# Mutating a nanobody against a RelE/ParE family toxin

The target was a type II toxin-antitoxin system RelE/ParE family toxin from Roseateles.

Target sequence: MRFALSTQAFHDLAAILDRIRAENPLAAERYGRLFRRTFGTLAAMPGIGTRADGAGTLEFTFQRNYRIVYRPAGSTIWITRVVHVARMRSHALGSG

Starting nanobody, numbered sequentially along the chain: QVQLQESGGGLVQAGGSLRLSCTVSGRSISSYPMGWFRQAAGKGREFVAAMSSIGGFTYHTDSVKGRFTISKDSAKNTMYLQMNSLKPEDTAVYYCAHPRRGRPILKPSSVDNWGQGTQVTVSS

Predicted structure:
């Protein structure tokens, strides 16, 4: 099974990595490799994510800071969003 | 000061393949996302494919998915577009593009630098 990025996921990921590069270029390179490895893992084992809203939509938390939203379709795992958790903070979780 | 030079265009029969190259000078291709656009006669420039600056992530427009592959060689400061299973609809002038840092590269208006273009003609 392979992974592919939707238009929005590509934009999400590019923006995230560019922001990290502005602060720490070595960290940006490391995160790029880790994201790619994680997408490969989701393609190999799609069931490790938790169910999200929407039919067939799953999500996986990456490095505590990001939520990868994805959907299996045929032989492809579609990465549909990559969202920074801080933008979605919930006071109900008590984590700040 | 960024200069982009496309090459590799030509005439090919439907079902054939071409590889386009875009050599960049004045900047490292590792510092910017890069992309390919095309312009068919009488049409505006349309997005074809893009590659992120970090991590090698790619996106291809729906009409070329599975047929075209964007890639780069950082040592040669060159971006490529491998085009397989070509169709007459792919006939266009192909441009490599160097957008502003941090901007989407899916629209012509987000491009800072264009190459001169290379003609691809696919005959039936």
């Amino acid at each position: 099974m392979r992974f592919a990025l939707s238009t929005q996921a590509f934009h999400d990921l590019a923006a995230i990595l560019d922001r990290i590069r502005a602060e720490n270029p070595l960290a940006a390179e490391r995160y790029g490799r880790l994201f790619r490895r994680t997408f490969g893992t989701l393609a190999a084992m799609p069931g490790i994510g938790t169910r999200a809203d929407g039919a067939g939509t799953l999500e996986f938390t990456f490095q505590r800071n990001y939520r990868i939203v994805y959907r299996p379709a045929g032989s492809t795992i579609w990465i549909t969003r990559v969202v920074h958790v801080a933008r979605m903070r919930s006071h109900a979780l008590g984590s700040g | 000061q960024v200069q982009l030079q496309e090459s590799g265009g030509g005439l090919v029969q439907a079902g054939g393949s071409l590889r386009l190259s875009c050599t960049v000078s004045g900047r490292s291709i590792s510092s910017y996302p890069m992309g390919w656009f095309r312009q068919a006669a009488g049409k505006g420039r349309e997005f074809v494919a893009a590659m992120s600056s970090i991590g090698g992530f790619t996106y291809h427009t729906d009409s070329v998915k599975g047929r075209f592959t964007i890639s780069k060689d950082s040592a040669k400061n060159t971006m490529y577009l491998q085009m397989n299973s070509l169709k007459p609809e792919d006939t266009a002038v192909y441009y490599c593009a160097h957008p502003r840092r941090g901007r989407p590269i899916l629209k012509p208006s987000s491009v800072d630098n264009w190459g001169q273009g290379t003609q691809v003609t696919v005959s039936s």

All structures and binding effects here were predicted computationally, and experiments might show otherwise.

## T58Y and I105V

In the starting nanobody, which served as the first reference, T58 in CDR2 grazed target L5 and F10, and I105 in CDR3 grazed target H11. With T58Y and I105V, the modelled interface deteriorated. The mutant could not be placed reliably on the toxin, and such marginal original contacts did not explain the loss.

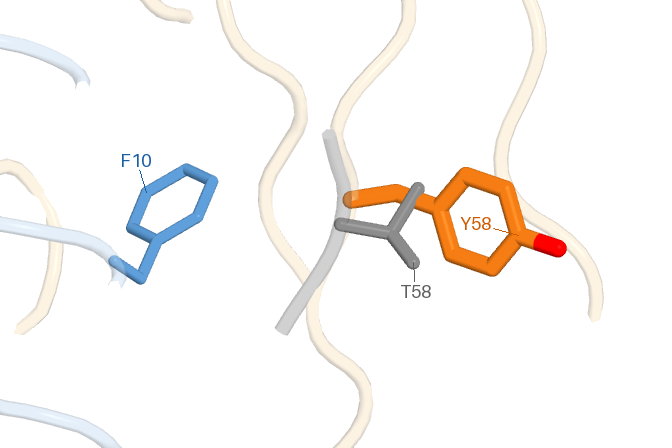
T58Y near target F10, with the old side chain gray, the new one orange and target residues blue. Throughout, dashed lines are the polar contacts of just the one model drawn; only those that persist from model to model count as bonds in the text.

## G55D and F57Q

G55D and F57Q both fell in CDR2. The G55 backbone had hydrogen-bonded to target R36, while F57 lay against target L5, L13, L17, F35, R36 and F39. The modelled interface deteriorated sharply, leaving no dependable pose. A polar glutamine probably suited that largely hydrophobic patch poorly, although the aspartate may have contributed.

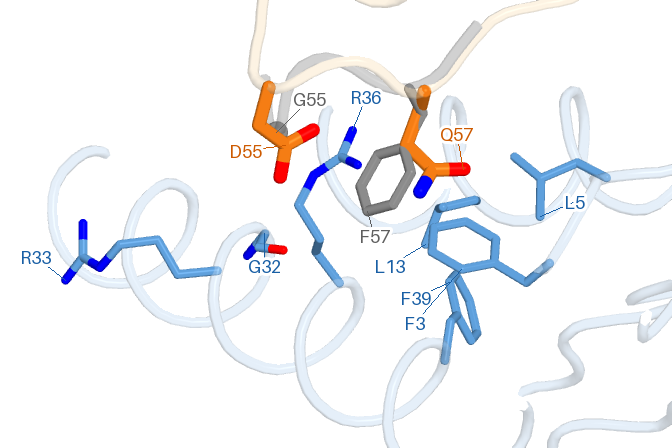
F57Q and G55D laid onto the reference pose, near target L5, L13, R36 and F39.

## G55Q and I105V

This mutant paired G55Q, at the glycine bonded to target R36, with I105V, at the light contact with target H11. The modelled interface deteriorated, and the binding mode became uncertain. Glycine may have allowed a backbone shape that glutamine disfavors, but its effect could not be separated from that of I105V.

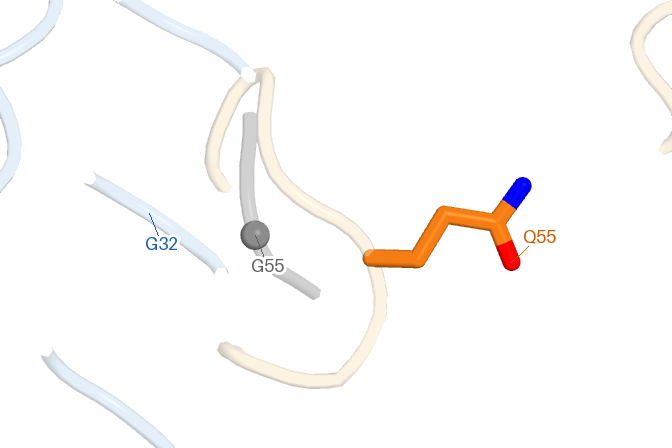
G55Q beside target G32.

## I54R

I54 in CDR2 rested against target L17, R21, A28 and E29. Introducing I54R alone made the modelled interface deteriorate, and no convincing pose emerged. Although target E29 offered an opposite charge, a long cationic side chain probably fitted badly beside L17 and R21.

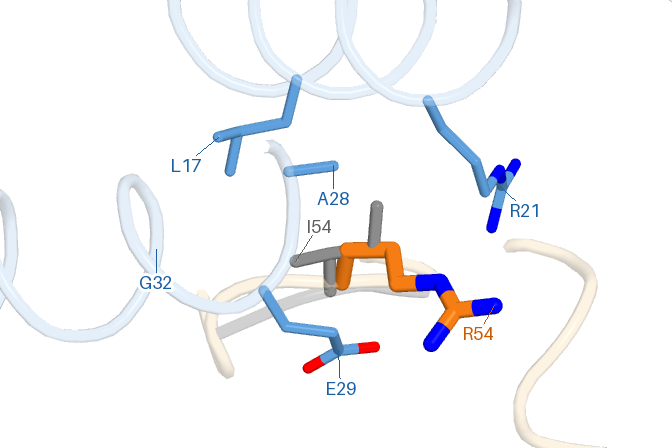
I54R laid onto the reference pose, among target L17, R21, A28 and E29.

## F57M

F57M replaced the nanobody's ring in the hydrophobic patch around target L13, F35 and F39 with a flexible, nonpolar chain. A large deterioration of the modelled interface followed, with no reliable placement. Hydrophobicity alone was apparently insufficient, suggesting that the patch needed the ring's breadth and rigidity.

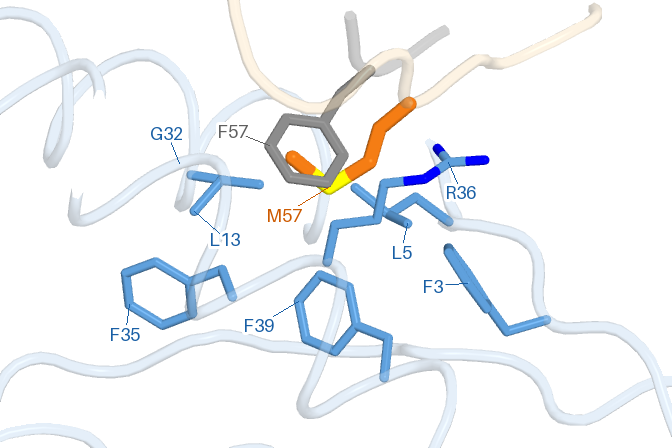
F57M among target L5, L13, F35, R36 and F39.

## G56Q and F57V

G56Q altered another CDR2 glycine whose backbone bonded to target R36, and F57V shortened the side chain in the hydrophobic patch. The modelled interface deteriorated severely, and the nanobody's position was unresolved. Valine probably could not span the surface that phenylalanine had covered, though losing the glycine might also have mattered.

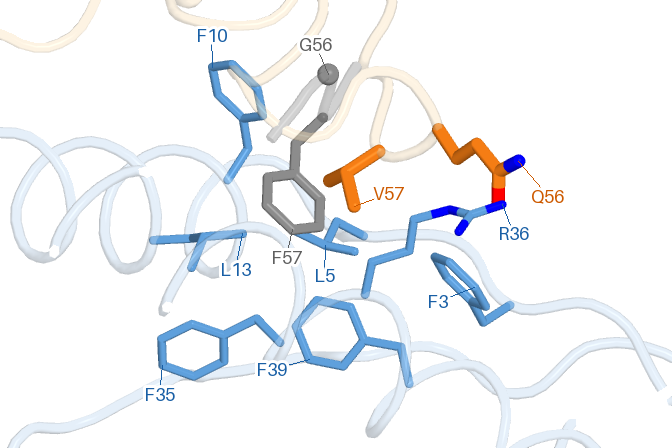
F57V and G56Q near target L5, L13, F35, R36 and F39.

## G55N and T58N

G55N and T58N put asparagines at the backbone contact with target R36 and the glancing contact with target L5 and F10. Here the modelled interface deteriorated greatly. With no trustworthy pose to inspect, disturbance of the CDR2 loop was a plausible cause, but neither mutation could be singled out.

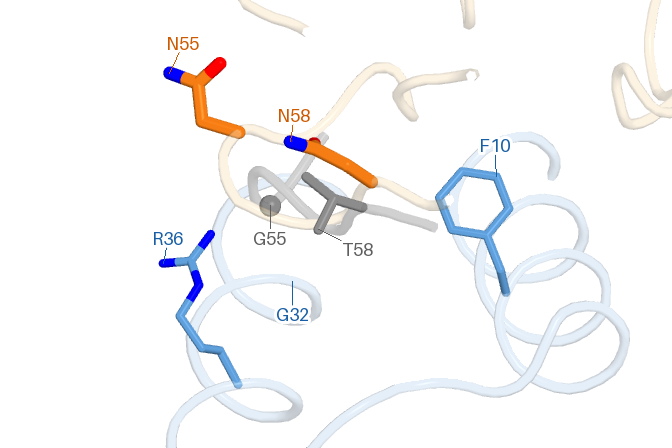
G55N and T58N near target F10, G32 and R36.

## M51E and I54M

M51E charged a CDR2 position that only brushed target F10, while I54M removed the branching of the side chain against target L17, R21, A28 and E29. The pair caused the modelled interface to deteriorate and gave no clear binding geometry. Glutamate may have unsettled the base of the loop, or methionine may have fitted the helical surface less well.

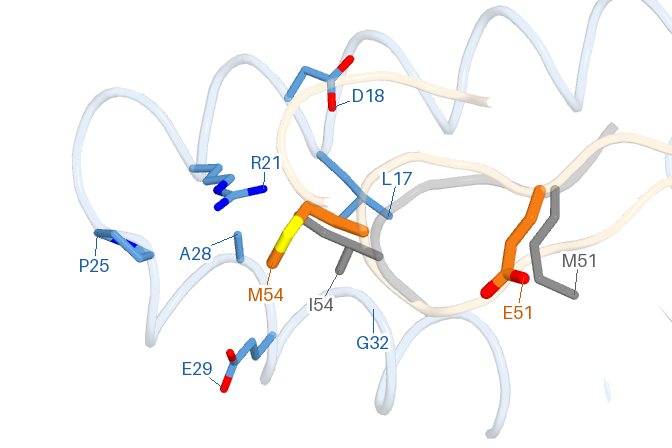
I54M and M51E with target L17, R21, A28 and E29.

## S52P and G55P

S52P and G55P placed prolines in CDR2, where S52 had contacted target F10 and G55 had bonded to target R36. The modelled interface deteriorated, with no well-defined pose. Proline restricts the backbone and lacks an amide hydrogen, so either mutation could have distorted the loop.

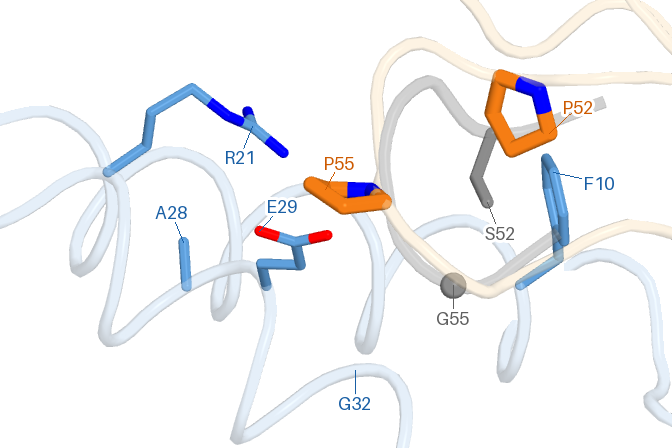
G55P and S52P with target F10, R21, A28, E29 and G32.

## I54V and P104N

I54V trimmed the side chain facing target L17, R21, A28 and E29, and P104N replaced a CDR3 proline lying against target H11. The modelled interface improved greatly, and this mutant became the reference, carrying both mutations forward.

V54 kept target L17, A28 and E29 but no longer packed against R21, and N104 still met H11. Elsewhere, nanobody S31 and S53 lost their hydrogen bonds to target R21, and S53 also lost its bond to D18. In exchange, nanobody P33 reached target D18, S52 reached A14, and R101 formed a salt bridge with D18. The loops seemed to have settled differently, perhaps through the smaller valine, a freer CDR3 backbone, or both.

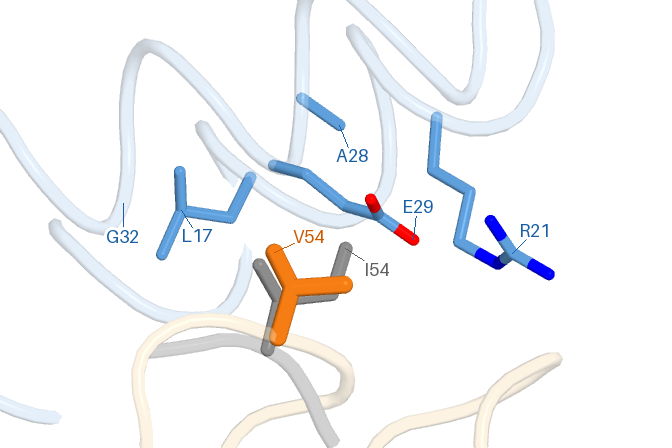
I54V among target L17, R21, A28 and E29.

## F57L

In the new reference, nanobody F57 contacted target L5, F10, L13, L17, G32, F35, R36 and F39. With F57L, the modelled interface deteriorated steeply, and no credible pose remained. As with methionine, an aliphatic side chain apparently could not replace the flat aromatic surface.

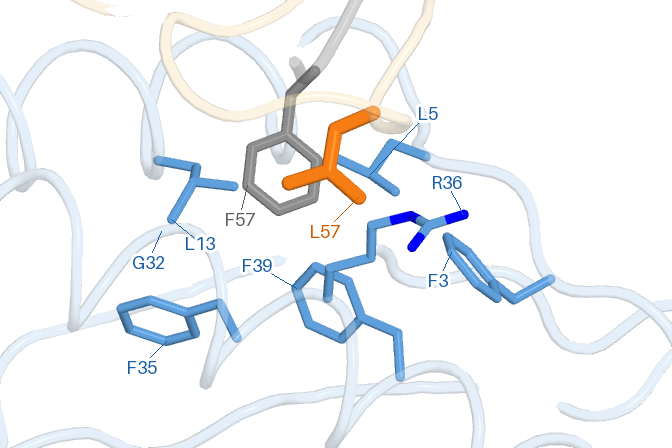
F57L among target L5, L13, F35, R36 and F39.

## L106A

L106A cut back a CDR3 leucine that now leaned on target T7 and F10. The modelled interface was essentially unchanged, and the reference kept its leucine. A106 touched target H11 instead, and the salt bridge from nanobody R101 to target D18 disappeared. Neither that bridge nor the leucine's bulk seemed essential.

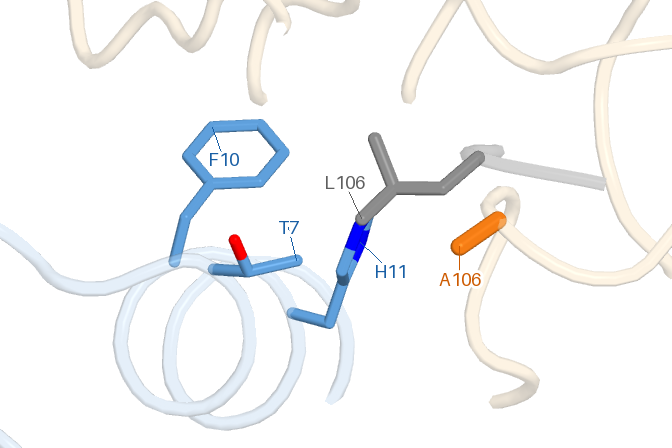
L106A beside target T7, F10 and H11.

## S52T

S52T added a methyl group to the CDR2 serine that sat against target A14. The modelled interface improved, and the mutation was carried into a new reference. T52 contacted target F10, A14 and L17, while nanobody F57 gave up its contact with F10. Threonine probably filled a small hydrophobic space along the helix, without the backbone constraint of proline.

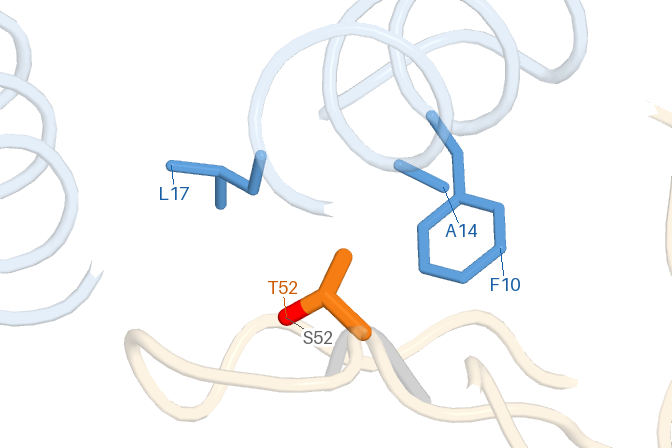
S52T against target F10, A14 and L17.

## T58L and G102H

T58L and G102H enlarged two peripheral residues: T58 skimmed target F10, and G102 in CDR3 skimmed target H11 and D18. The result was a large deterioration of the modelled interface. L58 only grazed target L5 and F10, and H102 found no consistent partner. These contacts did not explain the size of the loss, though altered loop conformations might have.

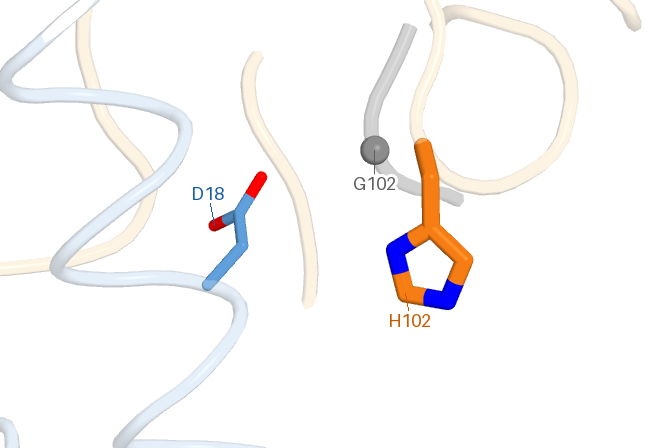
G102H near target D18.

## P33K and Y59E

P33K changed the CDR1 proline resting on target D18, and Y59E changed the CDR2 tyrosine that lay over target T7 and F10 and hydrogen-bonded to T7. The modelled interface deteriorated heavily.

K33 nevertheless touched target A14 and made a salt bridge and a backbone hydrogen bond with D18. Nanobody S53 also bonded to D18, and L106 reached target H11. E59 kept the T7 hydrogen bond and the F10 contact but lost the packing against T7, and nanobody F57 lost target G32. Putting a carboxylate against F10, or losing the proline's rigidity, may have outweighed the added contacts.

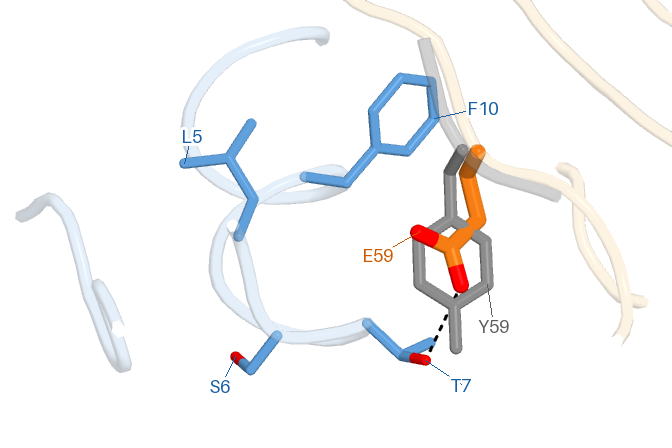
Y59E near target L5, S6, T7 and F10.

## S30A and R101N

S30A altered a CDR1 serine whose backbone bonded to target R21, and R101N shortened a CDR3 arginine that by now only brushed target D18 and A22. Together they made the modelled interface deteriorate. A30 lost the hydrogen bond and scarcely reached R21, while N101 had no stable target contact. Losing that bond, or the positive charge near D18, was a possible cause.

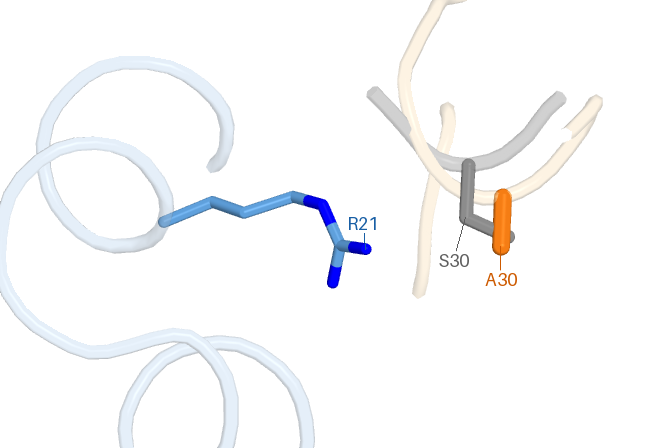
S30A beside target R21.

## The final design and what the target favored

The best design carried S52T, I54V and P104N. Its modelled interface was greatly improved over the start, and was predicted with moderate confidence.

Final sequence: QVQLQESGGGLVQAGGSLRLSCTVSGRSISSYPMGWFRQAAGKGREFVAAMTSVGGFTYHTDSVKGRFTISKDSAKNTMYLQMNSLKPEDTAVYYCAHPRRGRNILKPSSVDNWGQGTQVTVSS

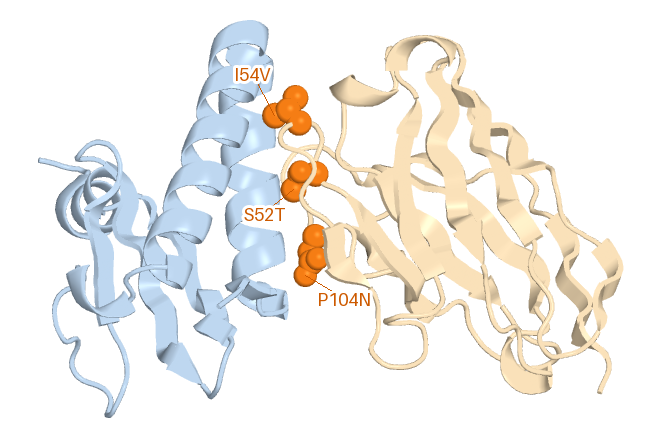
The final complex, with the target pale blue, the nanobody pale orange and side chains that differ from the start as orange spheres.

The predictions favored an interface carried mainly by CDR2, with phenylalanine at 57 covering the hydrophobic patch of target L5, L13, L17, F35 and F39. Beside it, they favored small branched side chains: threonine at 52 against target F10, A14 and L17, and valine at 54 against target L17, A28 and E29. The valine was tested only together with asparagine at 104, which met target H11. The best design also retained G55 and G56 for backbone bonds to target R36, Y59 over target T7 and F10, P33 against target D18, and the S30 backbone bond to target R21.

The predictions argued most clearly against replacing nanobody F57, even with leucine or methionine, and also against arginine at 54. Mutants that replaced loop glycines or T58, put prolines into CDR2, or charged positions 33 and 59 were disfavored too, although that evidence came from paired mutations. Position 106 tolerated alanine. Overall, predicted binding seemed to benefit more from small adjustments of fit around the aromatic anchor than from added bulk or charge.